Designing a nanobody against a Kineococcus S4 domain protein

The surface this nanobody covers is rich in acidic side chains, mixed with glycines and small hydrophobic residues. It spans the N-terminal segment, a helix end and several loop and strand positions of the target, an RNA-binding S4 domain-containing protein from Kineococcus. Every structure here, and every gain, loss or tie, is computed rather than measured.

The target sequence: MEPEVEPEVVEVTGVVRLGQFLKLAGAVETGGQAREALLAGDVTVNEEVEERRGRQLSDGDLVELGGGAWTVHVMG

The starting nanobody: QVQLVESGGGLVQPGGRLRLSCAASGFTFRLYNMQWYRQSPGTERELVAAINLSGKRTDYGDSVKGRFTISRDNAKTTVYLEMNSLKPEDTATYYCSALKRLLQYWGRGTQVTVSS

Modelled complex:
């Protein structure tokens, strides 16, 4: 078990896709940046590389990009 | 425990080639960006090459671009540096590095000497 910075919890409502989530979480500033990061293989969901910006996220999913990590919390 | 063990260094003539390997253990290799750095006595350590998690994105220092190629094999938990057209200026200790978020690990280095 490695020491890690605790992921930031990001609250969402309804269906959120990975590309939208990266912008919402502040991991990228634009949809273009999200697309570039995903196609390069820089993003993981639950410790697996994900290249599809349309990947639907579920409550508890762990998203990582570069120096940041975020946990999806689906409200309601 | 984390280990990064470099190998493949040695003495080579100008214009020659070498292949460096860095065997990794003690951490989840596929989740780390990997880099090669080098340092000569009296100088700052400099980035030589970097490769992301998937292997699709690579970067190189200007002085090695076109001559060096970084690659990785996640199944063997190993990163490589193929060095071609070697020059005396490439003489240095070469270090493997692994980076995930704020965590960075370093190897002990392997010596590359390019000399007539």
């Amino acid at each position: 078990m490695e020491p890690e910075v605790e992921p930031e919890v990001v609250e969402v409502t309804g269906v959120v896709r990975l590309g939208q989530f990266l912008k919402l979480a502040g991991a990228v500033e634009t949809g273009g940046q999200a697309r570039e990061a995903l196609l390069a293989g820089d993003v993981t969901v639950n410790e697996e590389v994900e290249e599809r910006r349309g990947r639907q996220l579920s409550d508890g999913d762990l998203v990582e990009l570069g120096g940041g990590a975020w946990t999806v919390h689906v409200m309601g | 425990q984390v280990q990064l063990v470099e190998s493949g260094g040695g003495l080579v003539q100008p214009g020659g080639r070498l292949r460096l390997s860095c065997a990794a253990s003690g951490f989840t290799f596929r989740l780390y960006n990997m880099q090669w750095y080098r340092q000569s006595p009296g100088t700052e350590r400099e980035l030589v090459a970097a490769i992301n998690l998937s292997g699709k994105r690579t970067d190189y220092g200007d002085s090695v671009k076109g001559r060096f190629t970084i690659s990785r094999d996640n199944a063997k938990t190993t990163v490589y540096l193929e060095m071609n057209s070697l020059k005396p200026e490439d003489t240095a200790t070469y270090y493997c590095s692994a980076l995930k978020r704020l965590l960075q690990y370093w190897g002990r280095g392997t010596q590359v000497t390019v000399s007539s």

Numbering is sequential along each chain and follows no antibody scheme. Each design is made from, and compared with, the best one so far, called the reference.

What happens to binding when the nanobody carries Tyr32Thr in CDR1 and Arg101Thr in CDR3? Predicted binding deteriorates sharply, so the reference stays. In the starting binder, Tyr32 hydrogen-bonds to the target's Glu2, while Arg101 forms a salt bridge with target Glu64 and rests against Gly67 and Ala69. Threonine may be too short for these jobs, but the variant cannot be placed reliably, so its contacts are unknown.

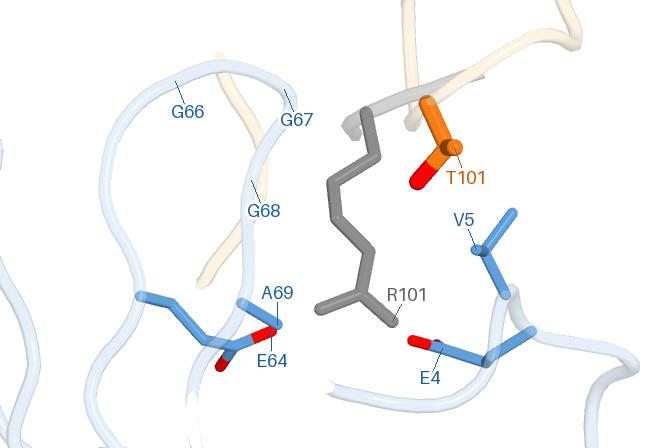
Arg101Thr is overlaid on the reference pose near target Glu64, Gly67 and Ala69, with the old side chain gray, the new one orange and target residues blue. These views use one predicted model apiece and draw its polar contacts as dashes; the text counts only contacts that most of the models share.

True or false: compared with the reference, Tyr32Thr alone changes binding very little? False; predicted binding deteriorates, and the replacement is dropped. No dependable binding geometry emerges. Threonine retains a hydroxyl but holds it much closer to the backbone than tyrosine does, which plausibly puts the target's Glu2 out of reach.

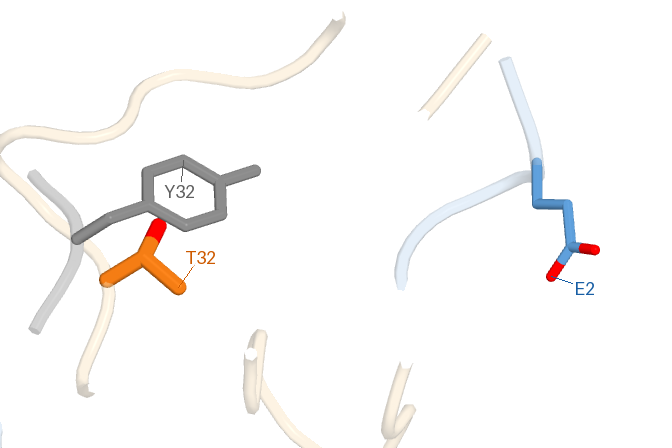
Tyr32Thr is shown beside target Glu2.

What do Leu53Ile in CDR2 and Arg101Val and Leu103Val in CDR3 do to the strength of the complex? Nothing notable is predicted, and the reference stands. Where the two leucines only brush the target, Ile53 settles against its Asp42 and Val49, and Val103 against its Pro3. Binder position 101 gives up the salt bridge to target Glu64, with valine touching Val5 and Gly67. Gains and losses may cancel.

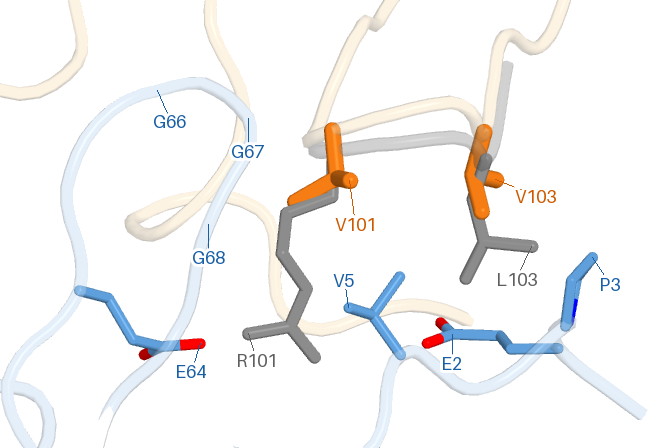
Arg101Val and Leu103Val appear with target Pro3, Val5, Glu64 and Gly67.

How would Lys100Arg with Arg101Val, both in CDR3, change the interaction? They would be expected to strengthen it greatly, and this design becomes the reference. The binder's Lys100 pairs only with target Glu64, whereas Arg100 bridges both Glu47 and Glu64 and lies against Val5. Binder Val101 nestles among target Val5, Glu64, Gly67, Gly68 and Ala69, and binder Thr28 gains a hydrogen bond to target Glu2.

A likely reading is that arginine's broad charged group serves two carboxylates, while compact valine suits a glycine-rich patch that allows a close approach. Neither replacement is tested alone, so the credit belongs to the pair.

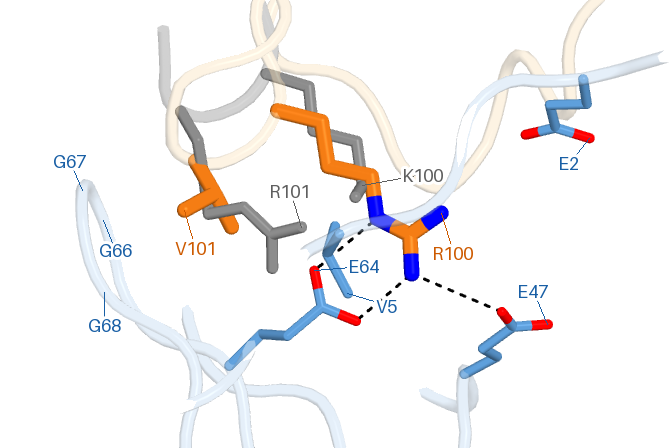
Lys100Arg and Arg101Val are shown with target Val5, Glu47, Glu64 and Gly67.

If the Leu53Ile variant were made, would it lose grip on the target? No, its predicted grip would tighten, making it the new reference. Leucine at this CDR2 position only skims target Gly41, Asp42, Thr44 and Val49, while isoleucine makes a definite contact with Val49. Branching nearer the backbone probably puts its hydrophobic bulk where that valine can meet it.

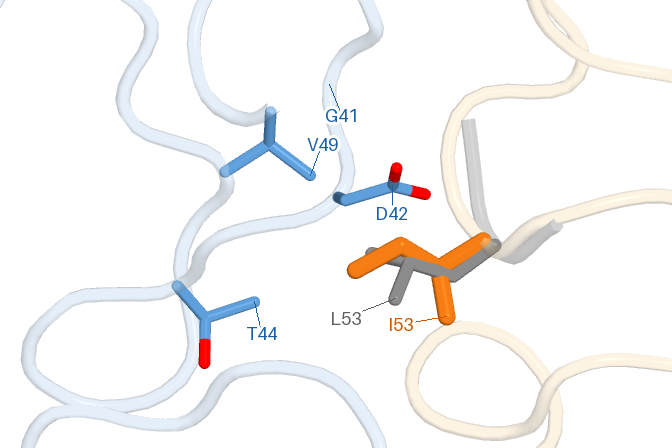
Leu53Ile faces target Gly41, Asp42, Thr44 and Val49.

What is the call on Arg30Leu with Tyr32Phe in CDR1: keep, cut or indifferent? Cut; computed binding is far worse, and no trustworthy pose is found. Leucine cannot supply a side-chain hydrogen bond like the one binder Arg30 gives to the backbone of target Glu47, and it removes a positive charge near an acidic loop. Binder Tyr32 only grazes target Glu2 in this reference, so the cost of losing its hydroxyl is unclear.

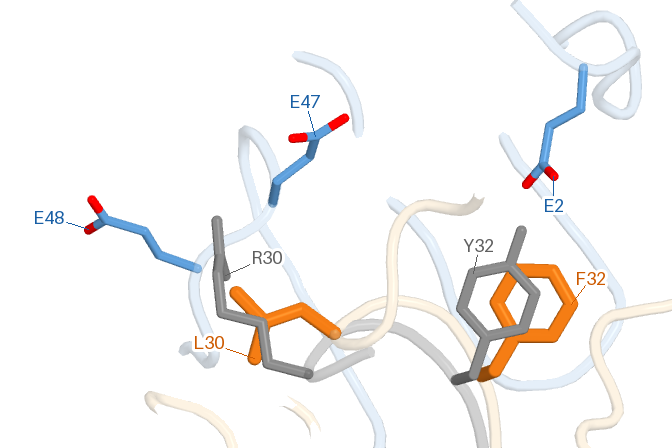
Arg30Leu and Tyr32Phe appear with target Glu2, Glu47 and Glu48.

What happens to binding when CDR3 carries Leu103Val? Predicted binding declines, so leucine stays. Both side chains lie against the target's Pro3, and the variant even gains a hydrogen bond from binder Tyr32 to target Glu2. The contacts do not explain the loss.

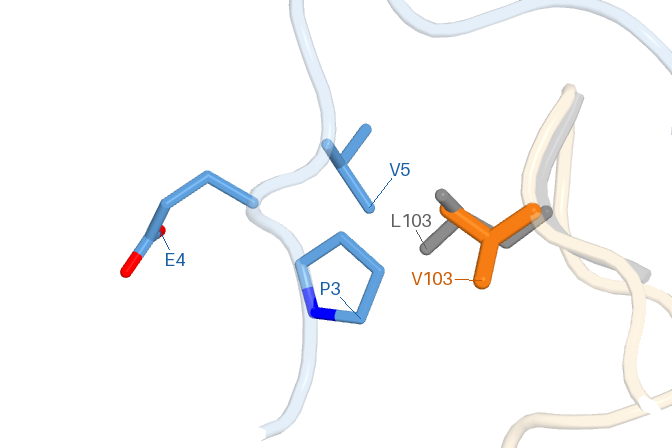
Leu103Val sits beside target Pro3, Glu4 and Val5.

True or false: Gly26His in CDR1, with Asn52Met and Lys56Trp in CDR2, changes binding very little? False; modelled binding falls steeply, and all three are discarded. In the reference, binder Asn52 hydrogen-bonds to target Asp42 and the Ala40 backbone, binder Lys56 leans on target Ala40 and pairs with Glu51, and binder Gly26 hardly reaches target Glu2. The variant has no reliable placement, but trading polar partners for bulky, largely nonpolar side chains is a plausible cause.

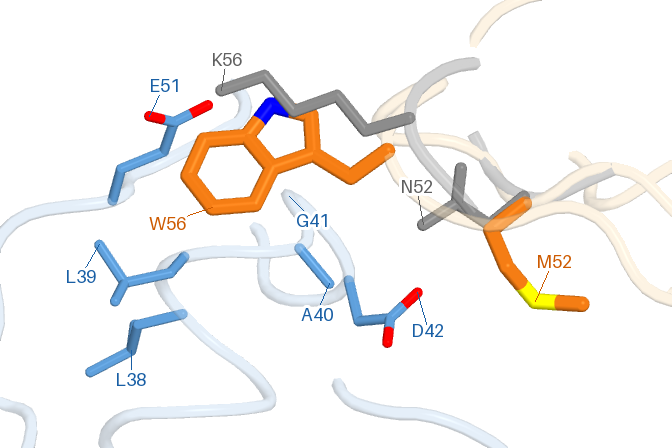
Asn52Met and Lys56Trp are overlaid on the reference pose near target Ala40, Asp42 and Glu51.

What do Ser54Ala in CDR2 and Leu102Lys and Tyr105Met in CDR3 do to the strength of the complex? They are predicted to strengthen it, and all three enter the reference. Binder Ala54 stays against target Gly41 but lacks serine's hydrogen bond to the Ala40 backbone. Binder Lys102, like the leucine before it, only grazes target Gly67, and Met105 loses tyrosine's contact with target Pro3.

The new contacts arise elsewhere: binder Lys56 hydrogen-bonds to the backbone of target Leu39, Val101 meets target Ala69, and Leu103 reaches target Val5. The loops may seat better, or the added positive charge may suit the acidic surface, but no single replacement can be credited.

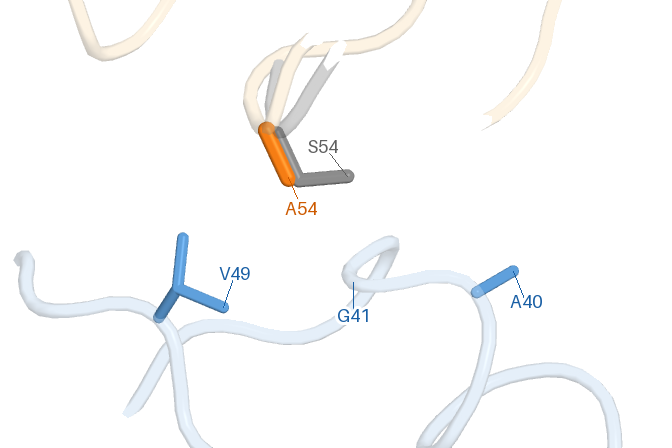
Ser54Ala is shown with target Ala40, Gly41 and Val49.

How would Phe27Tyr and Tyr32His in CDR1, with Leu103Met in CDR3, change the interaction? They are predicted to weaken it greatly, so the reference holds. All three original residues face the target's N-terminal segment: Phe27 rests on its Glu2, Tyr32 skims its Glu2 and Pro3, and Leu103 covers its Pro3 and Val5. Changing them together may unsettle that fit, though no credible pose is available to show how.

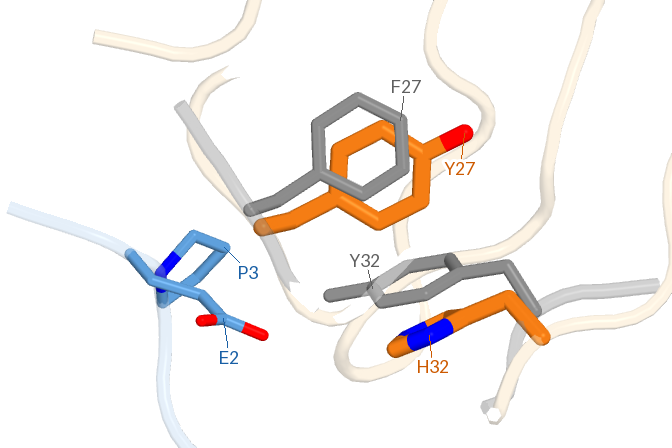
Phe27Tyr and Tyr32His are overlaid on the reference pose beside target Glu2 and Pro3.

If a variant with Phe27Trp, Lys56Tyr and Arg57Tyr were made, would it lose grip? Yes, its modelled grip would loosen greatly, and it is set aside. In CDR2, Lys56 and Arg57 form salt bridges with target Glu51 and Asp42, respectively. Both tyrosines touch target Ala40, and Tyr56 hydrogen-bonds to target Glu51, but the charge pairs are gone. Binder Trp27 also makes less contact with target Glu2 than phenylalanine does. Aromatic contact seems a poor substitute for charge here.

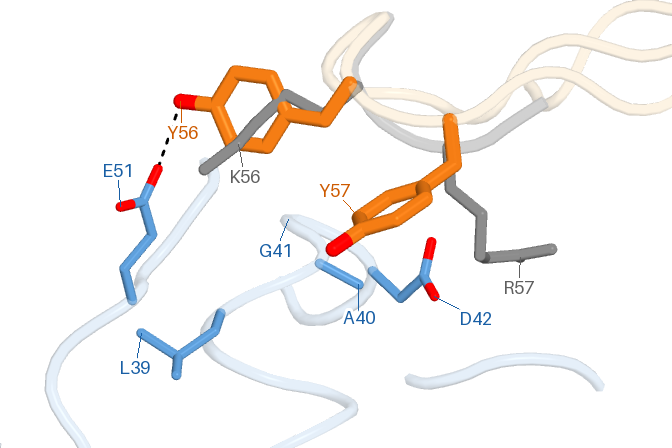
Lys56Tyr and Arg57Tyr appear with target Ala40, Asp42 and Glu51.

Keep, cut or indifferent: Tyr32Ser, Ile53Arg and Arg100Phe, one in each CDR? Cut; computed binding drops steeply, with no convincing pose. Phenylalanine cannot reproduce the salt bridges from binder Arg100 to target Glu47 and Glu64. Arginine puts a charge where binder Ile53 meets the hydrophobic target Val49, and serine removes a ring that skims target Glu2 and Pro3. Any of these could contribute.

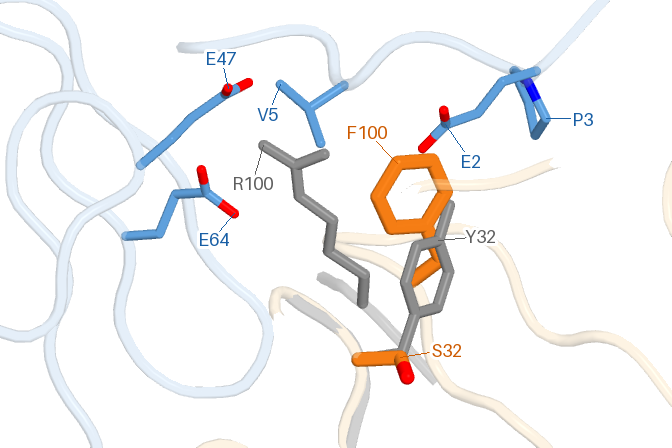
Arg100Phe and Tyr32Ser are overlaid on the reference pose near target Glu2, Pro3, Glu47 and Glu64.

What happens to binding with Thr28His and Tyr32Leu in CDR1 and Lys56His in CDR2? Predicted binding worsens severely, so the reference stays. The variant's position is uncertain. In the reference, binder Thr28 holds target Glu2 through both backbone and side chain, with binder Tyr32 loosely alongside. Histidine is shorter than lysine and mostly uncharged at neutral pH, so at position 56 it probably cannot maintain the salt bridge to target Glu51. Either loop could account for the loss.

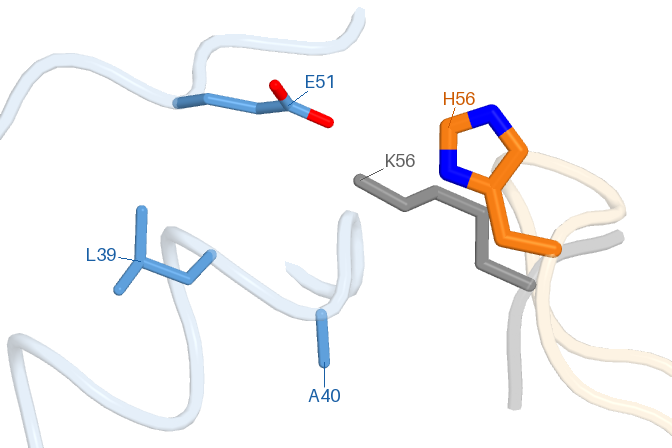
Lys56His is shown with target Leu39, Ala40 and Glu51.

True or false: Phe27Tyr in CDR1 with Leu103His in CDR3 changes binding very little? False; predicted binding deteriorates, and neither is kept. Binder His103 hydrogen-bonds to the backbone of target Pro3 and Glu4 but lacks leucine's contact with Val5. Binder Tyr27 and Thr28 both lose their hold on target Glu2, while binder Tyr32 and Arg100 engage target Glu4. The new polar contacts apparently fail to repay what is lost.

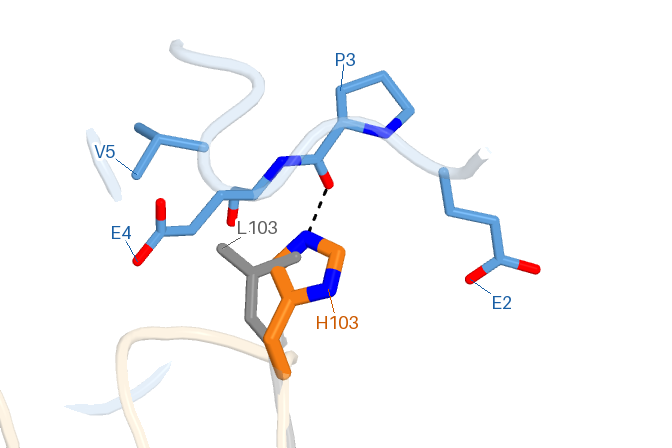
Leu103His lies beside target Glu2, Pro3, Glu4 and Val5.

What do Ile53Ser in CDR2 and Arg100Gly in CDR3 do to the strength of the complex? They are expected to weaken it greatly, and both are rejected. No reliable pose emerges, but serine offers little hydrophobic surface to target Val49, and glycine has no side chain to bridge target Glu47 and Glu64. Glycine may also make the loop more flexible.

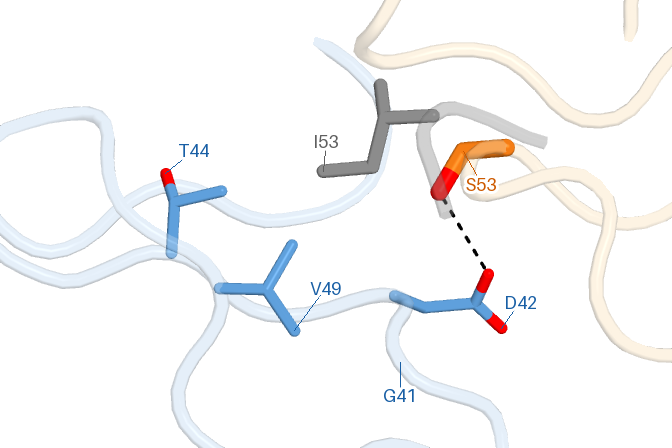
Ile53Ser faces target Gly41, Asp42, Thr44 and Val49.

How would Asn52Asp with Lys56Arg, both in CDR2, change the interaction? The modelled interaction becomes far weaker, and the reference holds. Aspartate brings a negative charge where asparagine hydrogen-bonds to target Asp42 and the Ala40 backbone, which probably causes repulsion. Arginine keeps lysine's charge but may fit differently among target Leu39, Ala40 and Glu51. The variant cannot be placed with confidence, and the two effects cannot be separated.

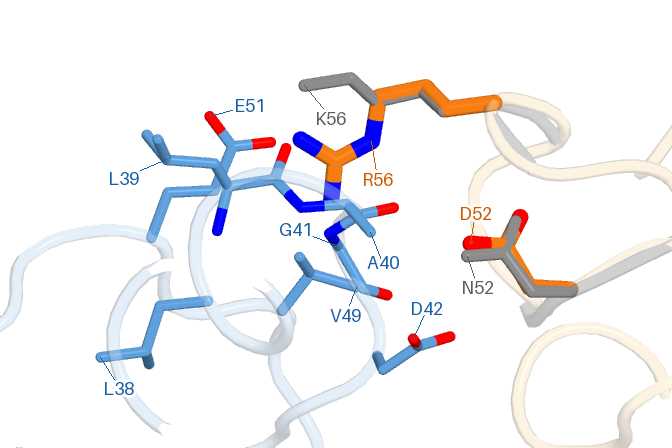
Asn52Asp and Lys56Arg are overlaid on the reference pose near target Leu39, Ala40, Asp42 and Glu51.

If a variant with Arg30His, Arg57Lys and Val101Tyr, one in each CDR, were made, would it lose grip? Yes, its predicted grip would loosen, so it is dropped. Binder His30 lacks arginine's hydrogen bond to the backbone of target Glu47, while Lys57 preserves the salt bridge to target Asp42. Binder Tyr101 reaches target Glu6 but leaves Glu64, and binder Leu103 loses contact with target Val5. The missing hydrogen bond or the bulkier ring may be responsible.

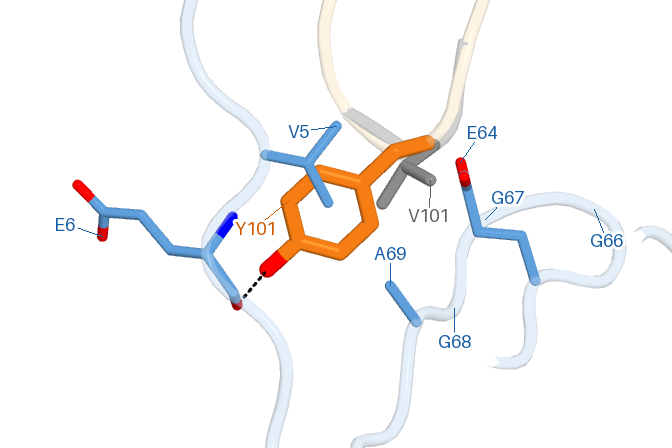
Val101Tyr appears with target Val5, Glu6, Glu64, Gly67, Gly68 and Ala69.

What is the call on Arg57Asp in CDR2: keep, cut or indifferent? Cut; computed binding is far worse. The salt bridge to target Asp42 gives way to two negative charges close together. Because this is a lone replacement, the charge reversal is the likely cause, and a new salt bridge from binder Arg100 to target Glu2 does not offset it.

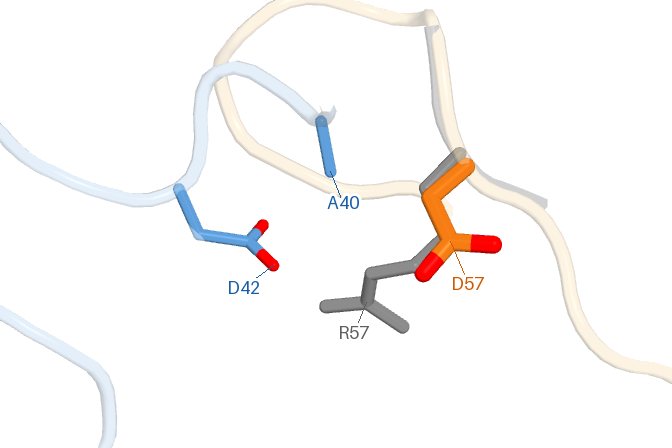
Arg57Asp is shown with target Ala40 and Asp42.

The best design overall carries Leu53Ile, Ser54Ala, Lys100Arg, Arg101Val, Leu102Lys and Tyr105Met. It is predicted to bind far better than the starting nanobody, with a confidently modelled interface.

Its sequence: QVQLVESGGGLVQPGGRLRLSCAASGFTFRLYNMQWYRQSPGTERELVAAINIAGKRTDYGDSVKGRFTISRDNAKTTVYLEMNSLKPEDTATYYCSALRVKLQMWGRGTQVTVSS

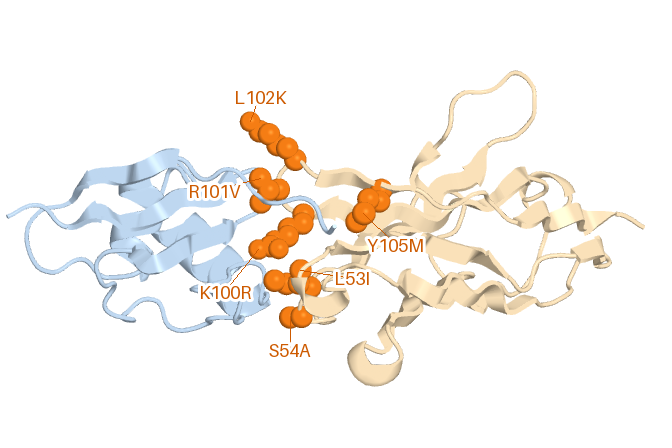
The whole final complex shows the target in pale blue and the binder in pale orange, with side chains that differ from the start as orange spheres.

What does this target want from a binder? The predictions favor positive side chains facing its carboxylates: binder Arg100 between target Glu47 and Glu64, Lys56 at target Glu51, and Arg57 at target Asp42. Beside these, they favor aliphatic side chains, with binder Ile53 on target Val49, Val101 on the glycine-rich patch, and Leu103 over target Pro3 and Val5. Hydrogen bonds complete the interface, from binder Thr28 to target Glu2, Arg30 to the backbone of target Glu47, and Asn52 to target Ala40 and Asp42.

The predictions disfavor acidic side chains near target Asp42, aromatic rings in place of the salt-bridging residues, and shortening binder Leu103 to valine. They also favor keeping Phe27 and Tyr32 in CDR1: every design that replaces either fares worse, although only Tyr32Thr is tested alone.